# Designing a nanobody against GrlR

The target was the type III secretion system negative regulator GrlR, from Nitrobacteraceae.

Target sequence: MLQNGLYSIAFNAGLGGSGGAGVVVLCDGVLLGGDSSLLYKGAYSQRDGKFEATVRTSRHANEIPSLFGLDEATLSFAGTIIRGDARGFGASPQVPDIRLEVHLKFRAPI

Starting nanobody, numbered sequentially along the chain: DVQLVESGGGLVQPGGSLRLSCAASESTVSDYMMAWYRQGPGEQRELVAVIFIDGNTKYADSVKGRFTISRDNAKNMVYLLMSNLRPEDTAVYYCNRGSDGPWGQGTQVTVSS

Predicted structure:
Amino acid sequence: MLQNGLYSIAFNAGLGGSGGAGVVVLCDGVLLGGDSSLLYKGAYSQRDGKFEATVRTSRHANEIPSLFGLDEATLSFAGTIIRGDARGFGASPQVPDIRLEVHLKFRAPI
Amino acid sequence: DVQLVESGGGLVQPGGSLRLSCAASESTVSDYMMAWYRQGPGEQRELVAVIFIDGNTKYADSVKGRFTISRDNAKNMVYLLMSNLRPEDTAVYYCNRGSDGPWGQGTQVTVSS
């Protein structure tokens, strides 16, 4: 089960794309966070050891390359919950050639 | 292999209503989040509505209060009820199991007087 709290995220684009890292706060179905170039705002749900999320990203720093090269994007994620952490995959309809592997690691309760 | 087939699109006047349907070729619309996306001419595909596995729903700001996503687990169907349609809702509409799997052909919605 994903607790309300602070998570680190790691993500990797498998088609020769770069990886990255960021942070998110998960709280009662709300997801907020960011990385060095993007803000994240979205929603998540969990049931039966699975998690799902939709996330809208927006650029907050113009000098740092974003993973998708877009100022805004919508991503969908699905995966499994493992002992309070999570692993999964995500994609975006704006960049259909990219599939992200993502790992969430619980860091702190609220 | 799950296939999703969209239907129910058409030509409608501003202020009108339309219900889109998404038929899944195999079970289990209740086991995954289901979403509707749309793509207007020359635009990128955008998320319109999502229904999560726990039944919670979320909507794009542009459609809040006008569109309703729902599902019928017994029929393996997902619906998008669109009300108070506007010309800017004109697009091809697609359903998808999140980003998991290939996109279908979609169903065209045209809102024009």
């Amino acid at each position: 089960m994903l607790q309300n709290g602070l998570y680190s995220i790691a993500f990797n684009a498998g088609l020769g794309g770069s990886g990255g890292a960021g942070v998110v706060v998960l709280c009662d179905g709300v997801l907020l966070g960011g990385d060095s170039s993007l803000l994240y705002k979205g929603a998540y749900s969990q049931r039966d050891g699975k998690f799902e999320a939709t996330v809208r990203t927006s650029r907050h720093a113009n000098e740092i390359p974003s993973l998708f090269g877009l100022d805004e994007a919508t991503l969908s994620f699905a995966g499994t919950i493992i002992r309070g952490d999570a692993r999964g995959f995500g994609a975006s309809p704006q960049v259909p050639d990219i599939r992200l592997e993502v790992h969430l690691k619980f860091r702190a309760p609220i | 292999d799950v296939q999703l087939v969209e239907s129910g699109g058409g030509l409608v006047q501003p202020g009108g209503s339309l219900r889109l349907s998404c038929a899944a070729s195999e079970s289990t619309v209740s086991d995954y989040m289901m979403a509707w996306y749309r793509q207007g001419p020359g635009e990128q595909r955008e998320l319109v509505a999502v229904i999560f596995i726990d039944g919670n729903t979320k909507y794009a700001d542009s459609v809040k209060g006008r569109f309703t996503i729902s599902r019928d687990n017994a029929k393996n169907m997902v619906y998008l009820l669109m009300s108070n349609l506007r010309p800017e809702d004109t697009a091809v509409y697609y359903c998808n199991r999140g980003s998991d799997g290939p996109w279908g052909q979609g169903t065209q919605v045209t809102v024009s007087s």

All structures here were computed, as was every verdict on whether a substitution helped, hurt or preserved binding; nothing was measured.

## Round 1: F52L

The binder's Phe52, in CDR2, lay against the target's Ala43, Ser45, Glu52 and Ala53. In the models, F52L appeared to impair binding. The variant could not be placed reliably on the target, perhaps because leucine lacks the broad, flat face needed to cover those strand residues. The starting design remained the template, the best design so far.

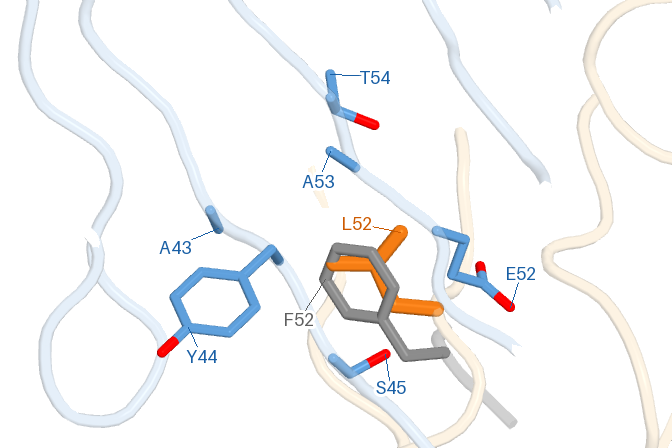
F52L beside target Ala43, Ser45, Glu52 and Ala53, with the old side chain gray, the new one orange and target residues blue. Only one of the repeated predictions is pictured each time, with dashes for its possible hydrogen bonds; the text follows the consensus of the predictions, so the two can differ.

## Round 2: F52I

F52I replaced the same ring with a side chain that branches close to the backbone. It was expected to weaken binding and was dropped. Again no dependable complex emerged, which suggested that hydrophobicity alone was not enough here.

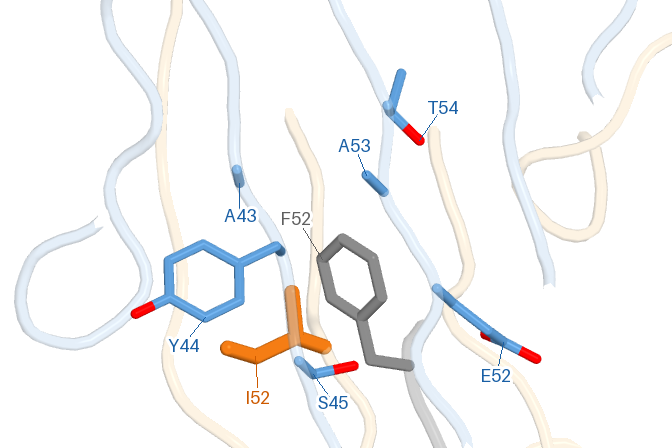
F52I with target Ala43, Ser45, Glu52 and Ala53.

## Round 3: F52M

F52M offered that patch a long, flexible side chain in place of the ring. Against the template, it likely lost on predicted binding, and its placement was also uncertain. With all three nonaromatic replacements behaving alike, the ring's size and flatness seemed to matter, and Phe52 stayed.

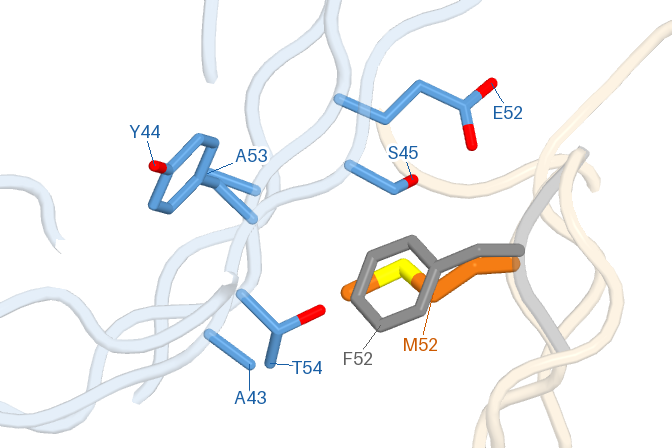
F52M near target Ala43, Ser45, Glu52 and Ala53.

## Round 4: V50I

The binder's Val50, also in CDR2, rested on the target's Thr54. V50I was predicted to render the binder less potent at binding and was discarded. No trustworthy binding geometry was found, so it was only a guess that the extra carbon crowded a snug spot.

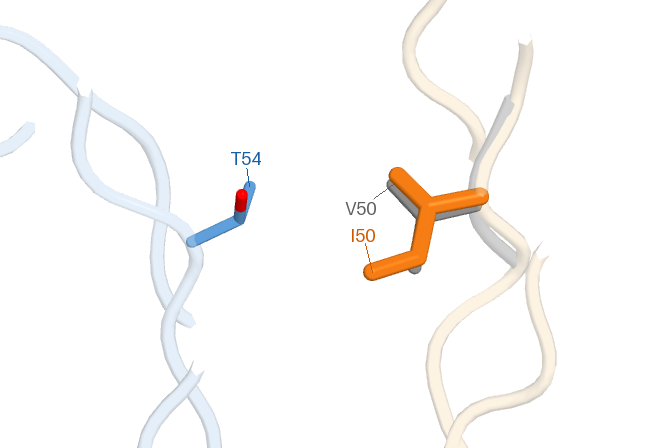
V50I next to target Thr54.

## Round 5: S99P

In CDR3, the binder's Ser99 hydrogen-bonded to the backbone of the target's Ala91. S99P appeared to improve computed binding greatly and became the template.

Proline gave up that bond and settled against the target's Ser76, Phe77, Ala78 and Phe89. The binder's Asp100 also gained a salt bridge to target Arg99, and its Phe52 reached target Thr54. A compact nonpolar ring probably suited this largely hydrophobic patch, and proline's restricted backbone may have steadied the loop.

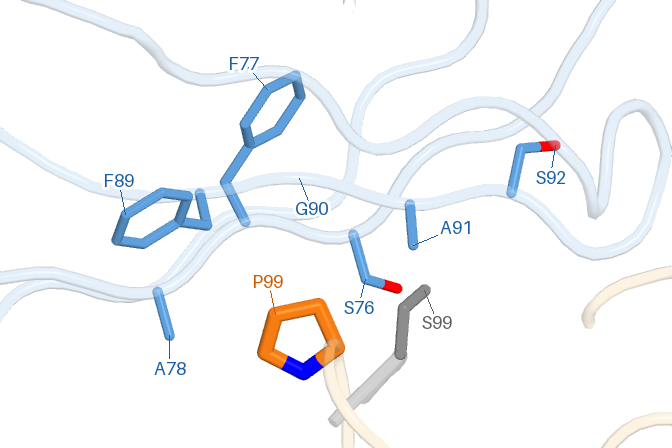
S99P among target Ser76, Phe77, Ala78, Phe89 and Ala91.

## Round 6: D100N

D100N removed the charge from the CDR3 aspartate that had just paired with the target's Arg99. It was expected to weaken binding, so Asp100 stayed. Asparagine only grazed target Gly90, Ala91 and Arg99, although the binder's Asp54 picked up contact with target Arg47. Since the two side chains are nearly the same shape, the lost charge was the likeliest cause.

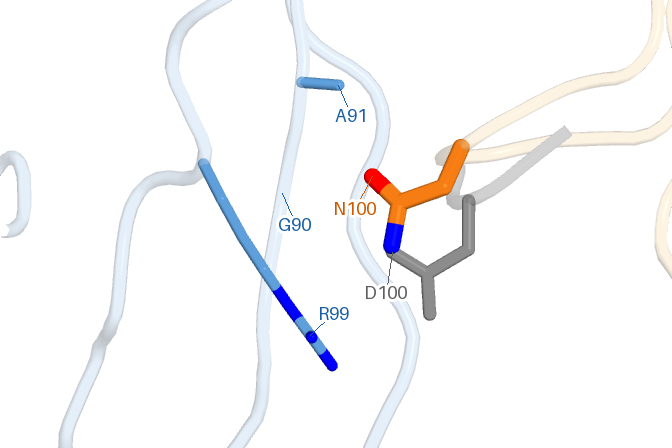
D100N with target Gly90, Ala91 and Arg99.

## Round 7: I53W

The binder's Ile53, in CDR2, leaned on the target's Arg47 and Glu52 and made backbone hydrogen bonds to both. Against the template, I53W likely lost on predicted binding by a wide margin and was rejected.

Tryptophan spread over target Gln46, Arg47, Lys50, Phe51 and Glu52 and hydrogen-bonded to Glu52, while the binder's Asp31 gained a salt bridge to Arg47. However, the backbone bond to Arg47 disappeared, as did a bond from the binder's framework Tyr37 to target Ser76. The bulky indole may have shifted the binder, though the contacts did not explain so large a drop.

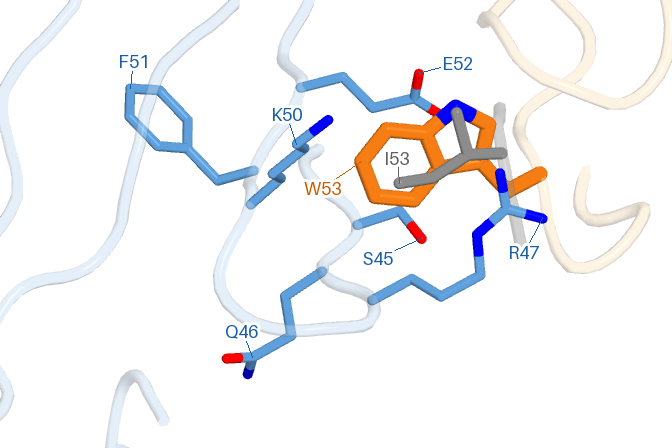
I53W against target Gln46, Arg47, Lys50, Phe51 and Glu52.

## Round 8: Y32R

The binder's Tyr32, in CDR1, only brushed the target's Glu52. Y32R was predicted to render the binder more potent at binding and was carried forward.

Arginine made only light contact with target Glu52, Ala78 and Phe89. Meanwhile, target Arg47 lost its backbone bond with the binder's Ser30 and its packing with Ile53. These contacts did not account for the gain, but a positive charge near Glu52 plausibly helped.

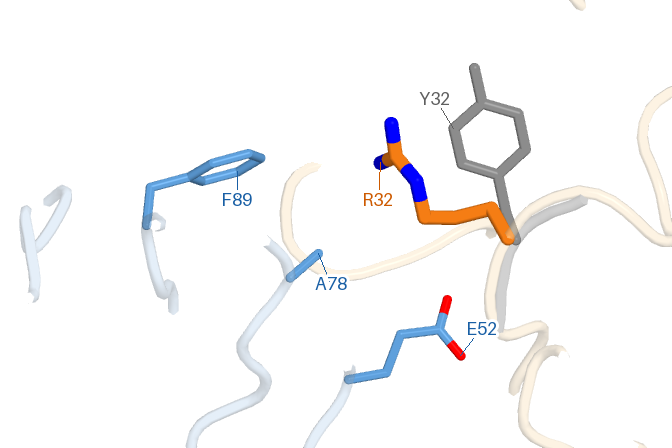
Y32R near target Glu52, Ala78 and Phe89.

## Round 9: V50A

V50A shortened the binder valine that sat on the target's Thr54. It appeared to impair modelled binding, and the template was unchanged. Alanine hardly reached Thr54, and new packing by the binder's Ile53 on target Arg47 and Lys50 did not compensate. Together with V50I, this suggested a site sized for valine.

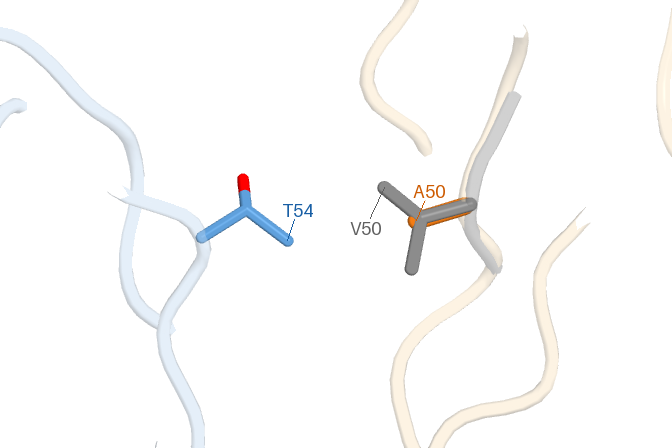
V50A facing target Thr54.

## Round 10: F52Q and D54W

In the binder's CDR2, Phe52 covered the target's Ala43, Ser45, Glu52, Ala53 and Thr54, while Asp54 touched target Arg47. Together, F52Q and D54W were expected to weaken binding severely, and neither was kept. The models gave no credible arrangement of the complex. Losing the phenyl ring fitted the earlier results at position 52, but the tryptophan's share could not be separated out.

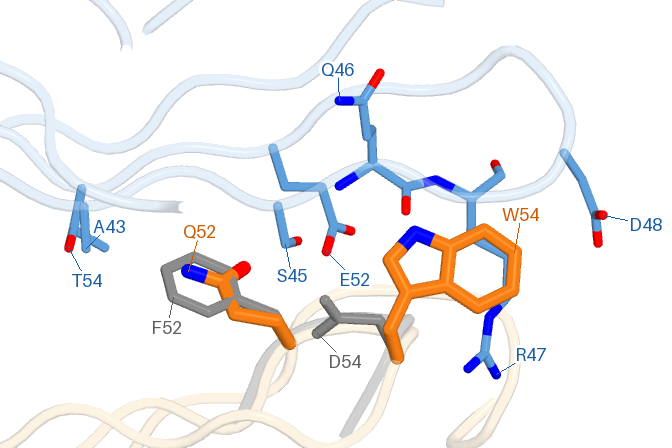
F52Q and D54W laid onto the earlier design's pose, near target Ala43, Ser45, Arg47 and Glu52.

## Round 11: M33I and D54Y

The binder's Met33, in CDR1, made a backbone hydrogen bond to the target's Glu52 and lay against Glu52 and Ser76; Asp54 still touched target Arg47. Against the template, M33I with D54Y likely lost heavily on predicted binding, and the pair was set aside. This variant also had no reliable placement. Branching at position 33, a bulky ring at 54, or both could have been responsible.

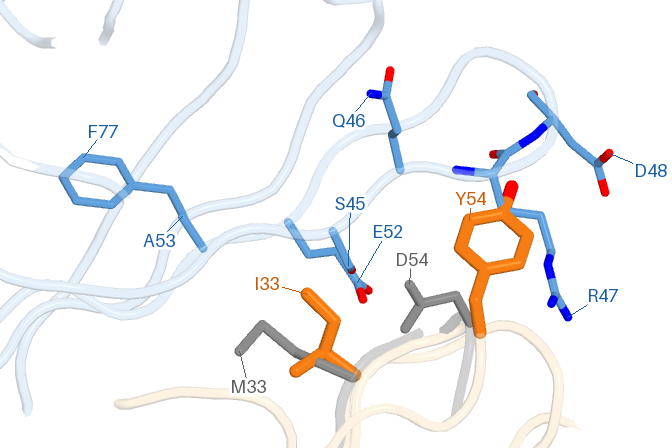
M33I and D54Y superimposed on the earlier design's pose, with target Ser45, Arg47, Glu52 and Phe77.

## Round 12: S30G and I53F

By now the binder's Ser30, in CDR1, had no steady target contact, and Ile53 held only the target's Glu52, through packing and a backbone bond. S30G with I53F was predicted to render the binder more potent at binding, and both entered the template.

Phe53 lay across target Ser45, Gln46, Arg47, Lys50, Phe51 and Glu52, with backbone bonds to both Arg47 and Glu52. Gly30 just skimmed Arg47. A phenyl ring could have covered the nonpolar stems of these long side chains without displacing the backbone, though neither substitution was tested alone. The Tyr37 bond to target Ser76 was lost here too, so its loss alone was a poor explanation for round 7.

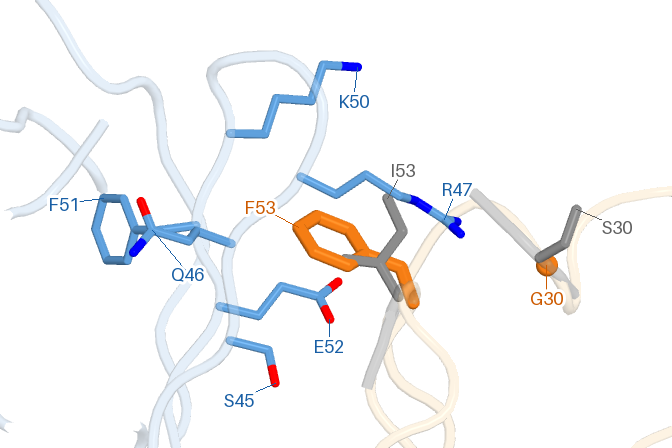
I53F and S30G with target Ser45, Arg47, Lys50 and Glu52.

## Round 13: F53N

F53N put a small polar side chain where the binder's new ring spanned target residues 45–47 and 50–52. It appeared to impair computed binding sharply, so Phe53 remained. Asparagine kept both backbone bonds but packed only on target Arg47 and Glu52. The ring's wider coverage therefore seemed to be worth a great deal.

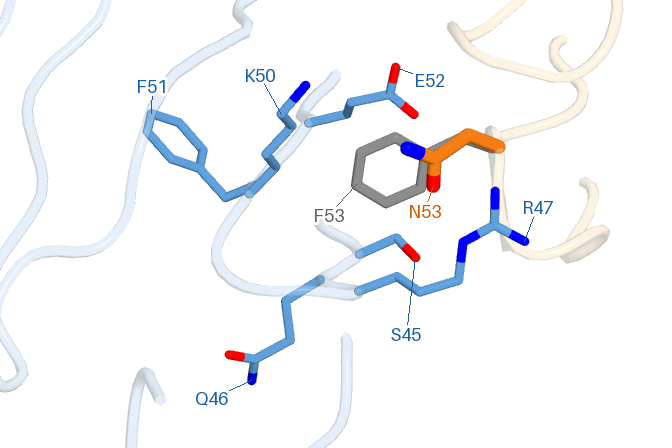
F53N beside target Ser45, Arg47, Lys50 and Glu52.

## Round 14: P99F

The binder's Pro99 nestled against the target's Ser76, Phe77, Ala78 and Phe89. P99F was expected to weaken binding substantially and was not adopted. Phenylalanine kept Ser76 and Phe89 but traded Phe77 and Ala78 for Gly90 and Ala91, and the binder's Asp100 lost a contact with Phe89. As serine had also fared much worse, proline's compact shape and rigidity probably mattered more than hydrophobicity alone.

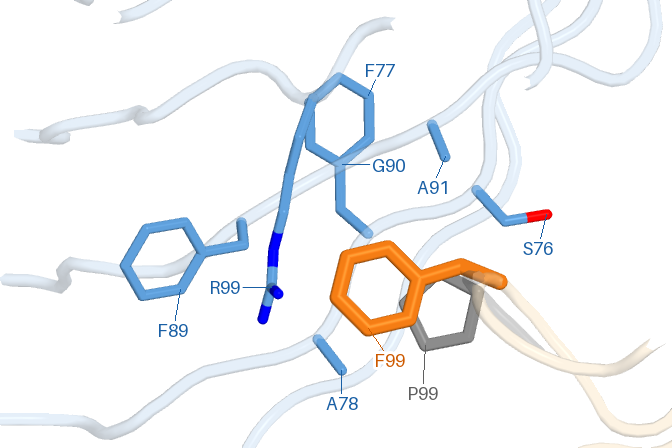
P99F among target Ser76, Phe77, Ala78, Phe89, Gly90 and Ala91.

## Round 15: G30Q and K58Y

The binder's Gly30 scarcely touched the target's Arg47, and its Lys58, in CDR2, rested on target Ala43. Against the template, G30Q with K58Y likely won on predicted binding, and both were carried forward.

Gln30 made a backbone hydrogen bond to Arg47, Tyr58 covered target Gly42, Ala43 and Thr54, and the binder's Tyr37 regained its bond to target Ser76. Glycine and alanine leave a flat strand surface that should suit an aromatic ring, but the gain could not be assigned to either substitution.

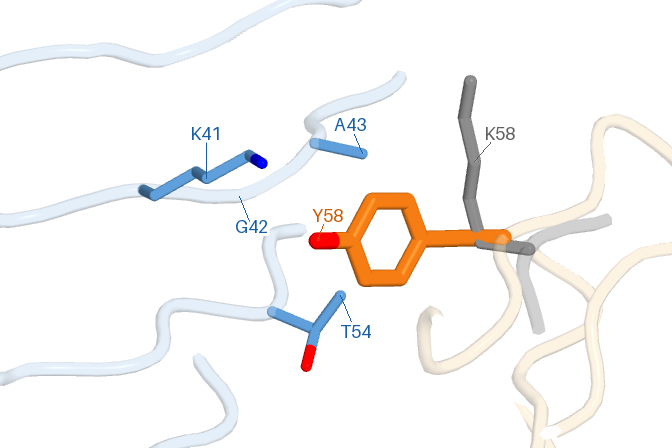
K58Y with target Lys41, Gly42, Ala43 and Thr54.

## Round 16: D31E

The binder's Asp31, in CDR1, had only glancing contact with the target's Arg47 and Glu52. D31E was predicted to leave the binder neither more nor less potent at binding, and the template stood. Glutamate touched the same residues just as lightly, so extra length with the same charge apparently offered nothing.

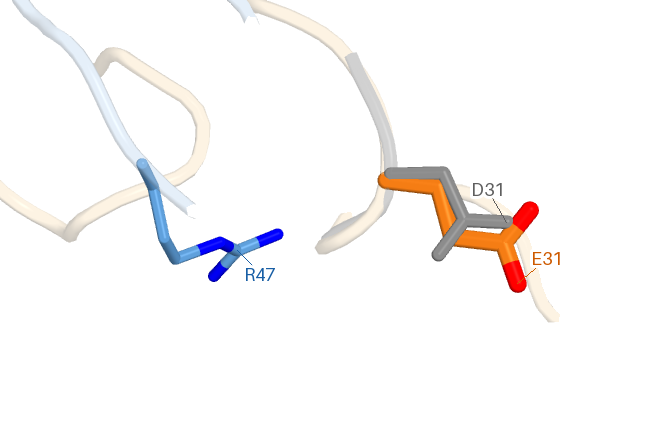
D31E near target Arg47.

## Round 17: F53Y

F53Y added a hydroxyl to the binder ring lying over target residues 45–47 and 50–52. It appeared to impair modelled binding and was dropped.

Tyrosine hydrogen-bonded to the backbone of target Arg47 and Lys50 but no longer packed on Ser45, Gln46 or Phe51. The backbone bonds from binder positions 30 and 53 to Arg47 also went, despite small packing gains elsewhere. Satisfying the hydroxyl may have pulled the ring out of a better position.

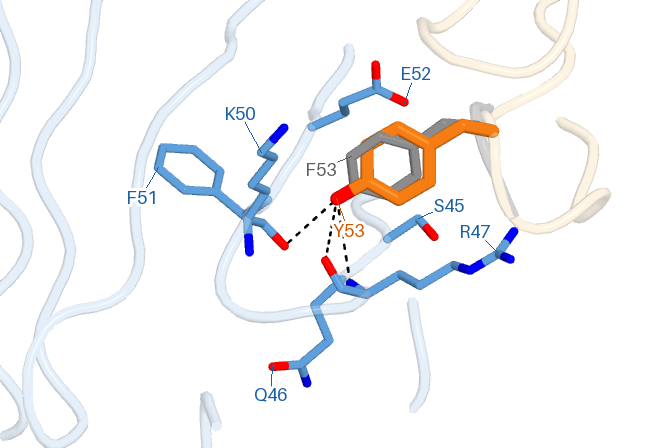
F53Y against target Ser45, Gln46, Arg47, Lys50, Phe51 and Glu52.

## Round 18: D54E

In this template, the binder's Asp54 hydrogen-bonded to the target's Ser45. D54E was expected to leave binding about as it was, so aspartate stayed. Glutamate only grazed target Ser45, Gln46 and Arg47, and the binder's Arg32 slipped off target Ala78. However, the binder's Asn56 gained hydrogen bonds to Ser45 and the Tyr44 backbone, which may have evened things out.

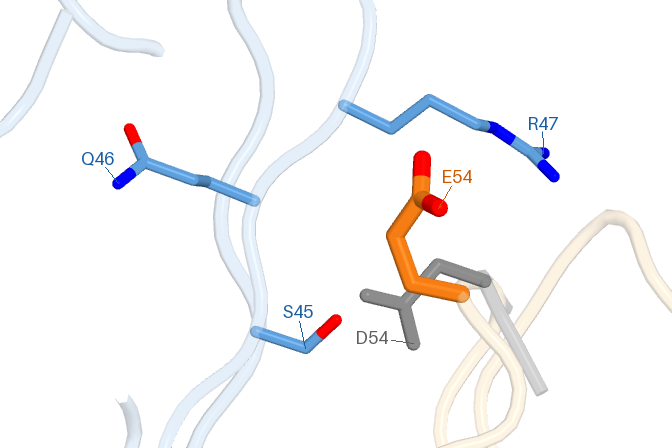
D54E beside target Ser45, Gln46 and Arg47.

## The final design

The best design came from round 15 and differed from the start by S30Q, Y32R, I53F, K58Y and S99P. It was predicted to bind far better than the starting nanobody, with a confidently modelled interface.

Final sequence: DVQLVESGGGLVQPGGSLRLSCAASESTVQDRMMAWYRQGPGEQRELVAVIFFDGNTYYADSVKGRFTISRDNAKNMVYLLMSNLRPEDTAVYYCNRGPDGPWGQGTQVTVSS

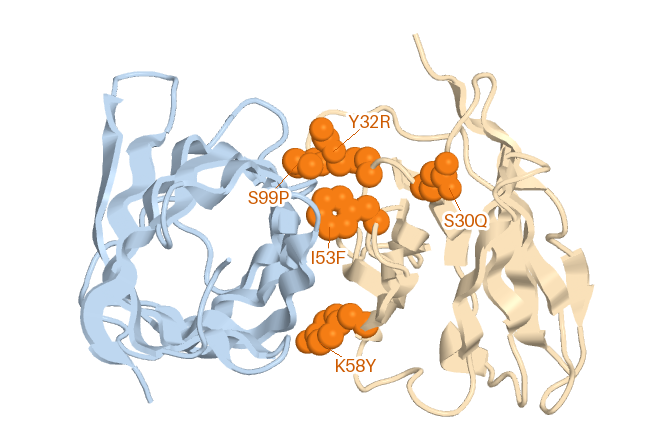
The final complex, with the target pale blue, the binder pale orange and side chains that differ from the start as orange spheres.

## What GrlR wanted from a binder

The predictions favored close-fitting rings on the target's strands. The binder's Phe52 covered target Ala43, Ser45 and residues 52–54, and Phe53 spanned residues 45–47 and 50–52 while keeping backbone bonds to Arg47 and Glu52. Pro99 fitted the patch around target Phe77, Ala78 and Phe89, and Val50 matched target Thr54. Tyr58 and Gln30 were favored as a pair.

The models also preferred two binder charges: Arg32, which formed a salt bridge with target Glu52 in the final complex, and Asp100, whose bridge to target Arg99 was seen earlier but not in the final model. Met33 and the framework's Tyr37, Arg45, Leu47 and Trp103 completed the interface, though none was varied alone. Binder positions 31 and 54 accepted either acidic residue.

The predictions argued against nonaromatic residues at binder position 52, tryptophan, tyrosine or asparagine at 53, enlarging or shrinking Val50, serine or phenylalanine at 99, and neutralizing Asp100. Large aromatics at 54 were suspect, but appeared only alongside other substitutions. Overall, the models favored side chains of the right size and shape over simply adding bulk or hydrogen bonds.